Target, an ApeI dehydratase-like domain-containing protein from Rhodanobacteraceae: MNTRHADPLILHEQRDDDGCTLQLQVPVDLACFAGHFPQAPVLPGVAQVAWALRLAASRLGTSPHCREMETLKFQHLLRPGDRVTLTLRHDHTNGKLHFAYREAGTAYSSGRLVLEPHA

Starting antibody Fv: VH: QVQLQQSGPRLVRPSQTLSLTCAISGDSLSTNQNWLSWIRQSPSRGLEWLGRTFSDGSGENYYAVSVKSRITVNPDTSRNQFTLQLNSVTPEDTALYYCAREPTEDPDAVYFAYWGQGTLVTVSS VL: QSALTQPASVSGSPGQSITISCTGTSSDIGTYDLVSWYQQHPDKAPKVLLYDVSKRPSGVSSRFSGSKSGNTASLTISGLQAEDQADYHCSSFARGNVFVFGGGTKLTVL

Structure prediction before any mutation:
């Protein structure tokens, strides 16, 4: 979905020294759900990465742009309406954003995003 | 016991900015991070949520479409309070204004656990 | 963003059960189970009765119960008492990280 309201529902948020933890719910009306496999829609990995970058930028002050993605893992599918916890942690030393989507013992996705330097 | 105490003017002229303050006692915004909201009530529209901000000022604010172009909600953790500014008011902004706070002990719960006592603001010339 | 639809008024006699409806859309009530109900007596701020459709915060009487079917949430008050006479508001957390309220329902206890 390419609307201004493509954000996940943010049910709860907590900030730590080096990051934040967000309890999310996947919206049911994203455009990406209407096309591919409409009876079993999934949240694309690019949307998961885009959310991680955007939410970290506003919360941790990190660059909203990455130049490289490392160790991406998409182990389980996220679907419309799913509740999931997103953990974001900024590695200041290496200029990287670590993200993980997990819920109830299930790891859905994770990775390291090599951030563009700030101007 | 957490309490929300509101302050601000009760009469505002059209085209001016409505500013209200909500002070929180019995809890610290810097240690118990929360979403903080303003809600108003009028006979014609009932309760109307206006906007929310996160208590440490991080992240994005979210606002109702009806007021999004005119509203700002800001926390002030150093004074343990948060504010509403609503620009360019008209008589249709006459309402009873409440501040509200979501629960701290149940991170998955999404409701307004704490409410201020309300401030009736009249917008007229 | 659309207000949720509630009946303007309902009435009941002491001891009866009454139900107040709250109808939204698939963008809120129909999908997310993030419905709350508030009781408001005259000259008082609203007080939460239920959240997440049917959960009661500590201190709220079990006479208040909630359910949802499709795009409609319901508040049921059993064993109606005189002090239940008040306004009742539903709300939903919805797409775009916003809250929407219903128009409110005045309950009269006859």
């Amino acid at each position: 979905m390419n609307t201004r309201h493509a954000d996940p529902l943010i049910l709860h948020e907590q900030r730590d020294d080096d990051g934040c933890t967000l309890q999310l719910q996947v919206p049911v009306d994203l455009a990406c759900f209407a096309g591919h496999f409409p009876q079993a829609p999934v949240l694309p990995g690019v949307a998961q990465v885009a959310w991680a970058l955007r939410l970290a930028a506003s919360r941790l002050g990190t660059s909203p742009h990455c130049r490289e993605m490392e160790t991406l893992k998409f182990q389980h599918l996220l679907r419309p309406g799913d509740r999931v916890t997103l953990t974001l942690r900024h590695d200041h030393t290496n200029g990287k954003l670590h993200f993980a989507y997990r819920e109830a013992g299930t790891a859905y996705s994770s990775g390291r995003l090599v951030l563009e330097p700030h101007a | 016991q957490v309490q929300l105490q509101q302050s601000g003017p009760r009469l505002v002229r059209p085209s001016q900015t409505l500013s209200l303050t909500c002070a929180i006692s019995g809890d610290s915004l810097s240690t118990n991070q929360n979403w903080l909201s303003w809600i108003r009530q009028s006979p014609s529209r009932g309760l109307e949520w206006l906007g929310r901000t996160f208590s440490d000022g991080s992240g994005e604010n979210y606002y109702a479409v009806s007021v999004k172009s005119r509203i700002t909600v800001n926390p002030d953790t150093s004074r343990n309070q948060f504010t509403l500014q609503l620009n360019s008011v008209t008589p249709e902004d006459t309402a009873l204004y409440y501040c509200a706070r979501e629960p701290t002990e149940d991170p998955d719960a999404v409701y307004f656990a704490y409410w201020g006592q309300g401030t009736l603001v009249t917008v007229s010339s | 963003q659309s207000a949720l639809t509630q009946p303007a008024s309902v009435s009941g006699s002491p001891g009866q059960s009454i139900t107040i409806s709250c109808t939204g859309t698939s963008s809120d009530i129909g999908t997310y189970d993030l419905v709350s109900w508030y009781q408001q007596h005259p000259d008082k701020a609203p007080k939460v009765l239920l959240y997440d459709v049917s959960k009661r915060p500590s201190g709220v009487s079990s006479r208040f119960s909630g359910s949802k079917s499709g795009n409609t949430a319901s508040l049921t008050i059993s064993g109606l008492q005189a002090e239940d006479q008040a306004d009742y508001h539903c709300s939903s957390f919805a797409r775009g990280n916003v809250f929407v309220f219903g128009g409110g329902t005045k309950l009269t206890v006859l």

The site ran along the target's L9–E13 strand to R15, flanked by the P27–D29 loop and a helix bearing R54, S58 and R59. Antibody residues are marked heavy or light, and each chain is numbered sequentially. All structures and rankings here are predictions, with no affinity measurements behind them.

The first candidate, heavy G59L, replaced a CDR-H2 glycine whose backbone hydrogen-bonded to that of target S58. It ranked lower than the start and had no reliable pose. So close an approach probably left little room for a side chain.

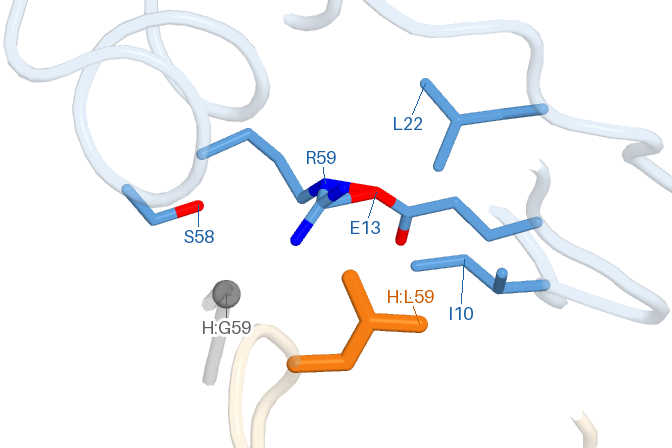
Heavy G59L near target S58 and R59, with the old side chain gray, the new one orange and target residues blue. These views use one predicted model apiece and draw its polar contacts as dashes; the text follows the consensus of the predictions, so the two can differ.

Light F93Y+R95I altered CDR-L3, where the phenylalanine lay against target L9, I10 and L11 and the arginine formed a salt bridge with target D29. The pair ranked lower. Without a trustworthy structure, neither the added hydroxyl nor the greasy isoleucine could be singled out.

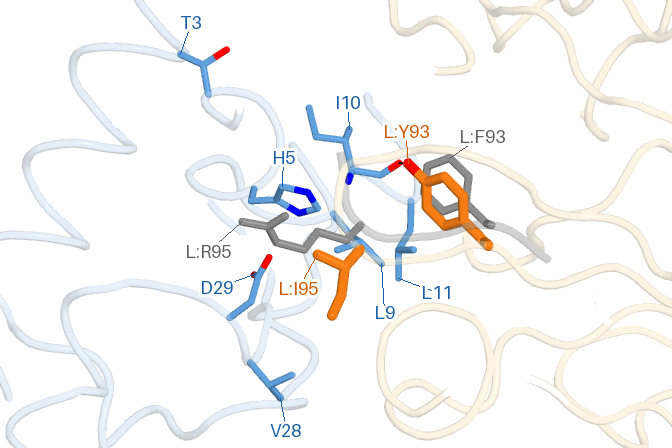
Light F93Y+R95I beside target L9, I10, L11 and D29.

Heavy G59Y put an aromatic ring at the backbone contact with target S58. This candidate ranked lower, its placement uncertain. As with leucine, crowding was the likely cause.

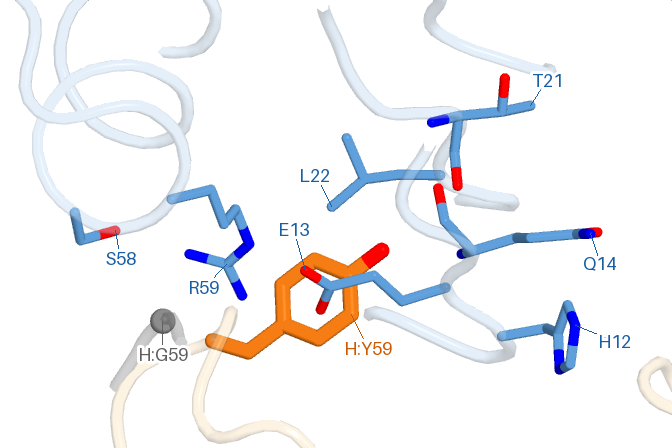
Heavy G59Y, overlaid on the earlier pose, near target E13, S58 and R59.

Heavy E60D shortened an acid that paired with target R54 while lying near the like-charged target D7. It ranked higher and became the current lead. The aspartate kept both neighbors and added a salt bridge to target R59 and a hydrogen bond to target S58, though light F93 lost touch with target I10. The shorter side chain apparently positioned its charge better against the helix.

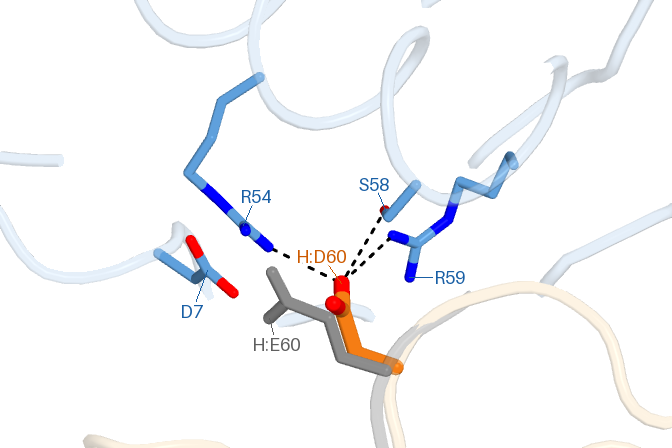
Heavy E60D among target D7, R54, S58 and R59.

Heavy Q33R changed a CDR-H1 glutamine that, in the starting design, rested on target R15 and hydrogen-bonded to its backbone. The result ranked far lower than the current lead. No dependable pose emerged, but repulsion between the arginines was plausible.

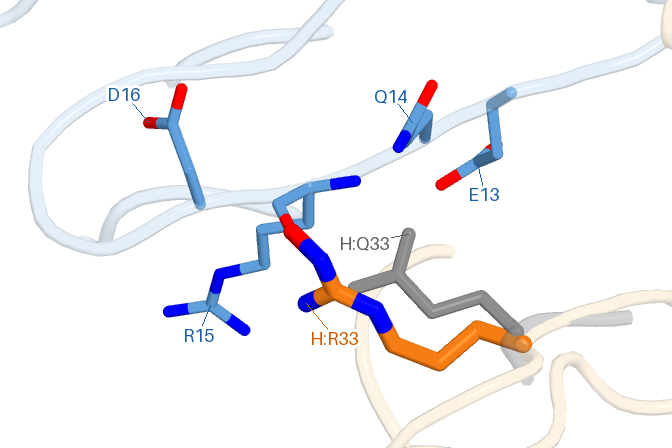
Heavy Q33R near target E13, R15 and D16.

Heavy D60S removed the carboxylate linking target R54, S58 and R59. It ranked far lower and could not be placed with confidence. A neutral hydroxyl was presumably a poor substitute for a charge between arginines.

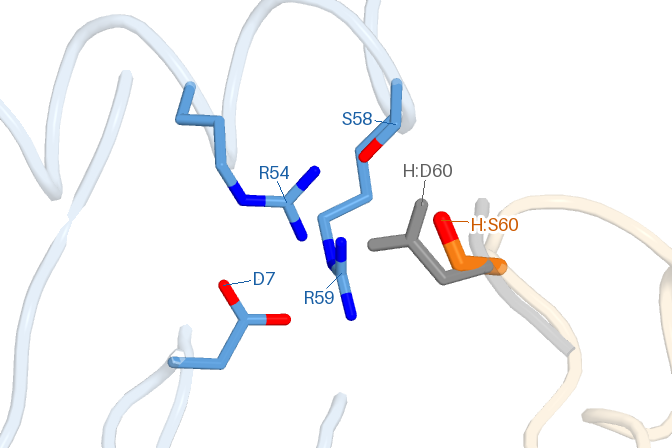
Heavy D60S, overlaid on the earlier pose, with target R54, S58 and R59.

Heavy G59L was then tried beside the new aspartate, again replacing the glycine bonded to target S58. This time it ranked far lower, with no settled pose. Bulk here may also have displaced heavy D60 from the helix.

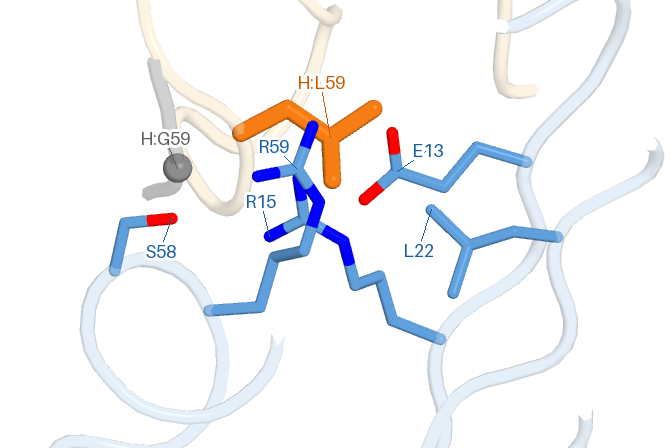
Heavy G59L, overlaid on the earlier pose, near target L22, S58 and R59.

Heavy D60S + light A94G removed the helix-facing acid and trimmed an alanine that grazed target L9. The combination ranked lower. The serine only brushed target S58 and R59, and heavy Q33 and F54 let go of target R15, while heavy W35 and R52 gained contact with target I10. The drop was smaller than for heavy D60S alone, so the glycine may have compensated, although its faint contact with target L9 did not explain how.

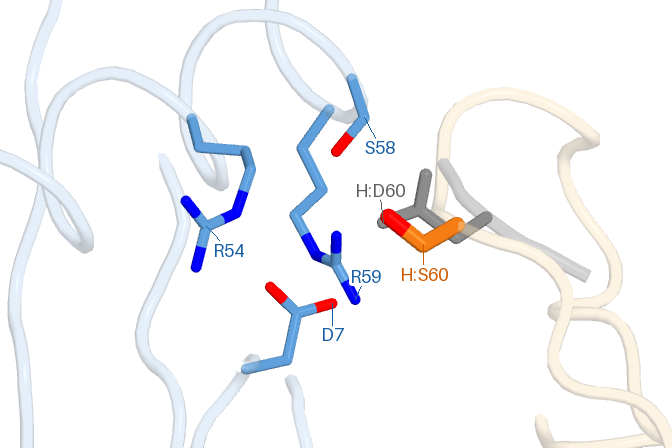
Heavy D60S near target D7, R54, S58 and R59.

Light N97D changed a CDR-L3 amide that hydrogen-bonded to the backbone of target P8 and I10. It ranked far lower, leaving no credible pose. Aspartate has nearly the same shape, but its side chain cannot donate a hydrogen bond, which probably broke the pairing with the target backbone.

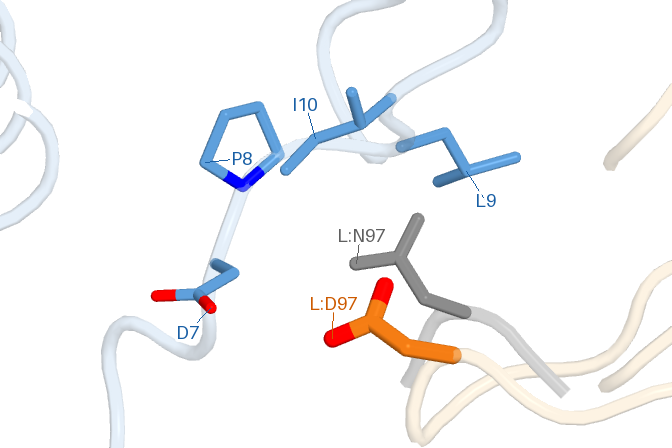
Light N97D, overlaid on the earlier pose, beside target P8, L9 and I10.

Heavy P107K + light R95S replaced a CDR-H3 proline resting on target H12 and the arginine paired with target D29. Ranking far higher, this became the current lead. The lysine still lay against target H12, the serine hydrogen-bonded to target D29, and light N97 lost its packing against target I10. A freer loop or a more compact polar partner might have helped, but the contacts did not explain so large a gain, and neither change was tested alone.

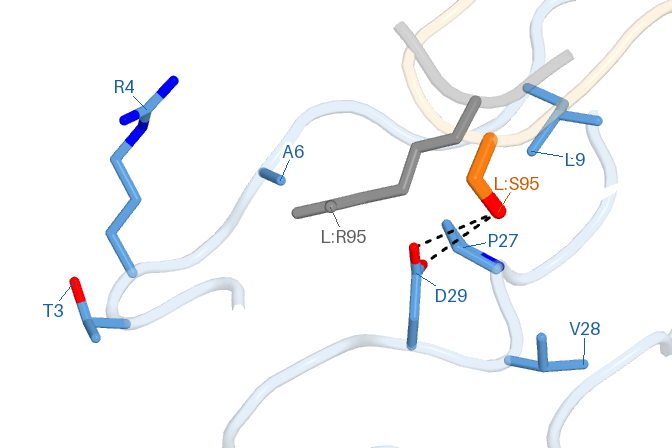
Light R95S near target P27, V28 and D29.

Heavy W35Y exchanged a CDR-H1 tryptophan that only skimmed target I10, E13 and R59. The candidate ranked higher and was carried forward. Tyrosine settled against target I10 and E13 and hydrogen-bonded to the latter, suggesting that a smaller ring with a hydroxyl better suited this partly greasy, partly charged patch.

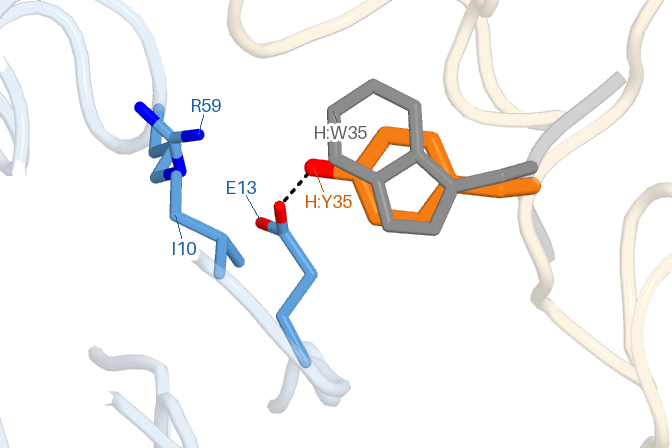
Heavy W35Y with target I10, E13 and R59.

Heavy S58L + light T31G replaced a serine hydrogen-bonded to target R15 and a threonine touching target V28. Together they ranked higher and became the current lead. The leucine bonded to target R15 through its backbone, while the glycine scarcely reached target V28. Heavy D56 now also pressed against target R15, and light S27 hydrogen-bonded to target D29, so the benefit may have come from either loop resettling.

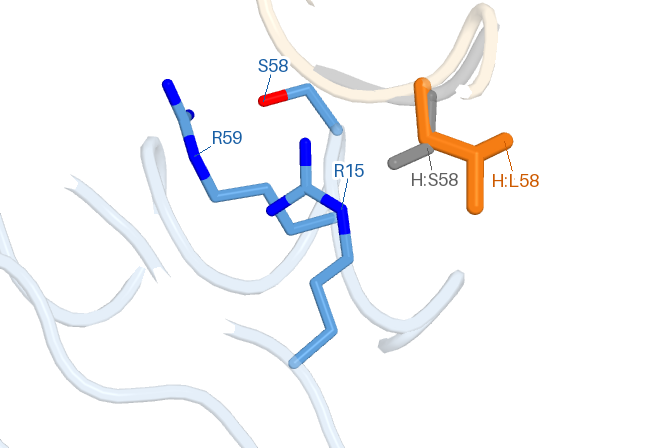
Heavy S58L near target R15, S58 and R59.

Heavy L58S + light D28V reverted the leucine whose backbone met target R15 and changed an aspartate with no lasting target contact. The ranking was about level, so the current lead stayed. The serine bonded to target R15, the valine stayed off the target, and the newly gained heavy D56 packing and light S27 hydrogen bond disappeared, though light S27 still touched target D29. Leucine thus seemed dispensable, unless the changes offset each other.

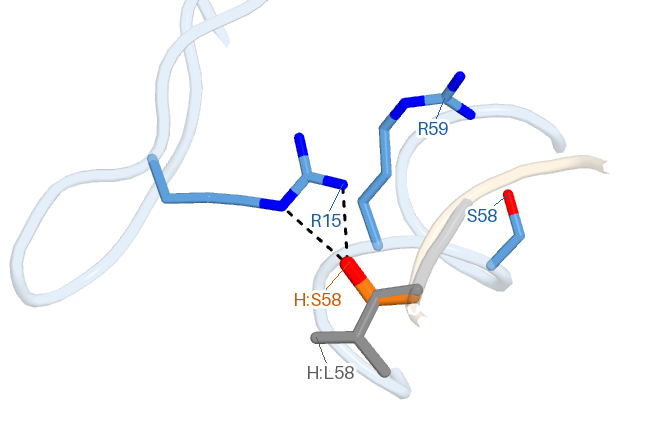
Heavy L58S near target R15, S58 and R59.

Heavy K107T + light G96F replaced the lysine on target H12 and a glycine with no regular partner. This candidate ranked lower. Threonine preserved the packing and backbone hydrogen bond to target H12, and phenylalanine reached target A6, so the contacts left the decline unexplained. Losing either the charge or the glycine's flexibility could have mattered.

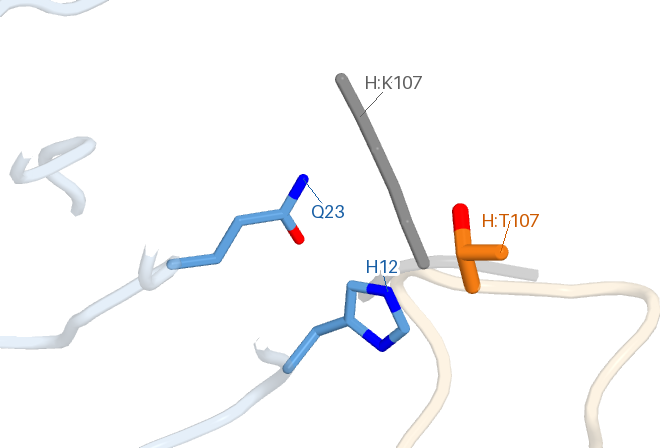
Heavy K107T beside target H12 and Q23.

Heavy D56S + light S26R changed an aspartate salt-bridged to target R15 and a serine at the fringe of target V28. It ranked about the same and was not kept. The new serine lost contact, and heavy F54 packing and the heavy L58 bond to target R15 went too, but the arginine lay along target V28 and bonded to its backbone. A gain at one edge may have balanced a loss at the other.

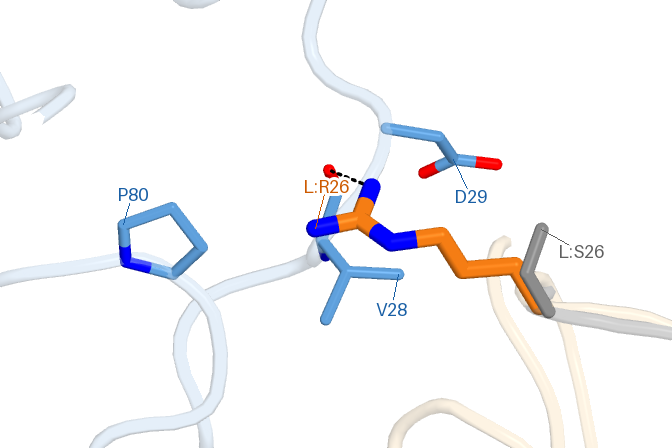
Light S26R near target V28, D29 and P80.

Heavy F54L + light D52G replaced a ring lying across target E13 and R15 and an aspartate marginally touching target R83. The ranking hardly moved, and the current lead stood. Leucine kept only target E13, and glycine had no steady partner. Heavy L58 and G59 lost their backbone bonds while heavy Q33 regained target R15, perhaps an even exchange.

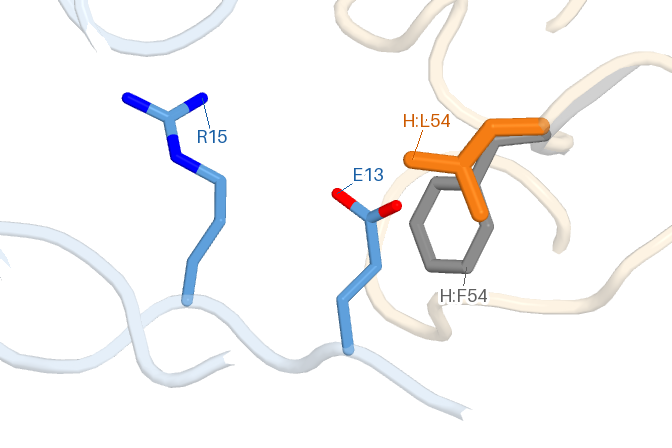
Heavy F54L beside target E13 and R15.

The best design carried heavy W35Y+S58L+E60D+P107K and light T31G+R95S, and ranked far higher than the start: VH: QVQLQQSGPRLVRPSQTLSLTCAISGDSLSTNQNYLSWIRQSPSRGLEWLGRTFSDGLGDNYYAVSVKSRITVNPDTSRNQFTLQLNSVTPEDTALYYCAREPTEDKDAVYFAYWGQGTLVTVSS VL: QSALTQPASVSGSPGQSITISCTGTSSDIGGYDLVSWYQQHPDKAPKVLLYDVSKRPSGVSSRFSGSKSGNTASLTISGLQAEDQADYHCSSFASGNVFVFGGGTKLTVL

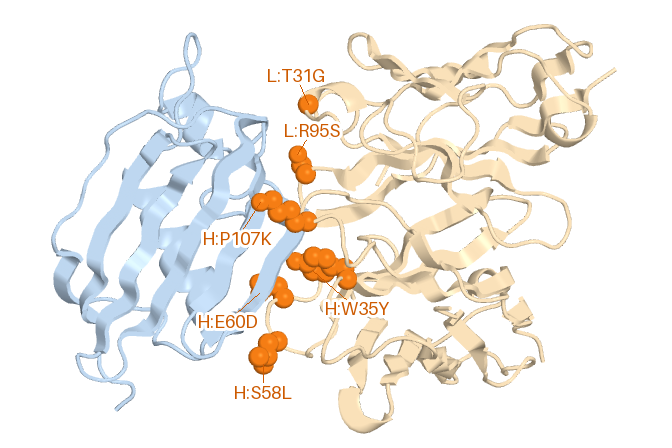
The final complex, with the target pale blue, the antibody pale orange and side chains differing from the start as orange spheres.

For this target, the predictions favored glycine at heavy 59 and a short acid at heavy 60 against the arginine-bearing helix. Along the strand they favored tyrosine at heavy 35 and a hydrogen-bond-donating amide at light 97. Light Y32, L34 and F93 and heavy V110 supplied nonpolar cover for target L9, L11 and V28, though none was varied alone. Lysine at heavy 107 with serine at light 95 was favored as a pair, as was leucine at heavy 58 with glycine at light 31. Contacts around target R15 looked more interchangeable.

The changes to avoid, for predicted binding, were bulk at heavy 59, loss of the charge at heavy 60, arginine at heavy 33 and an acid at light 97.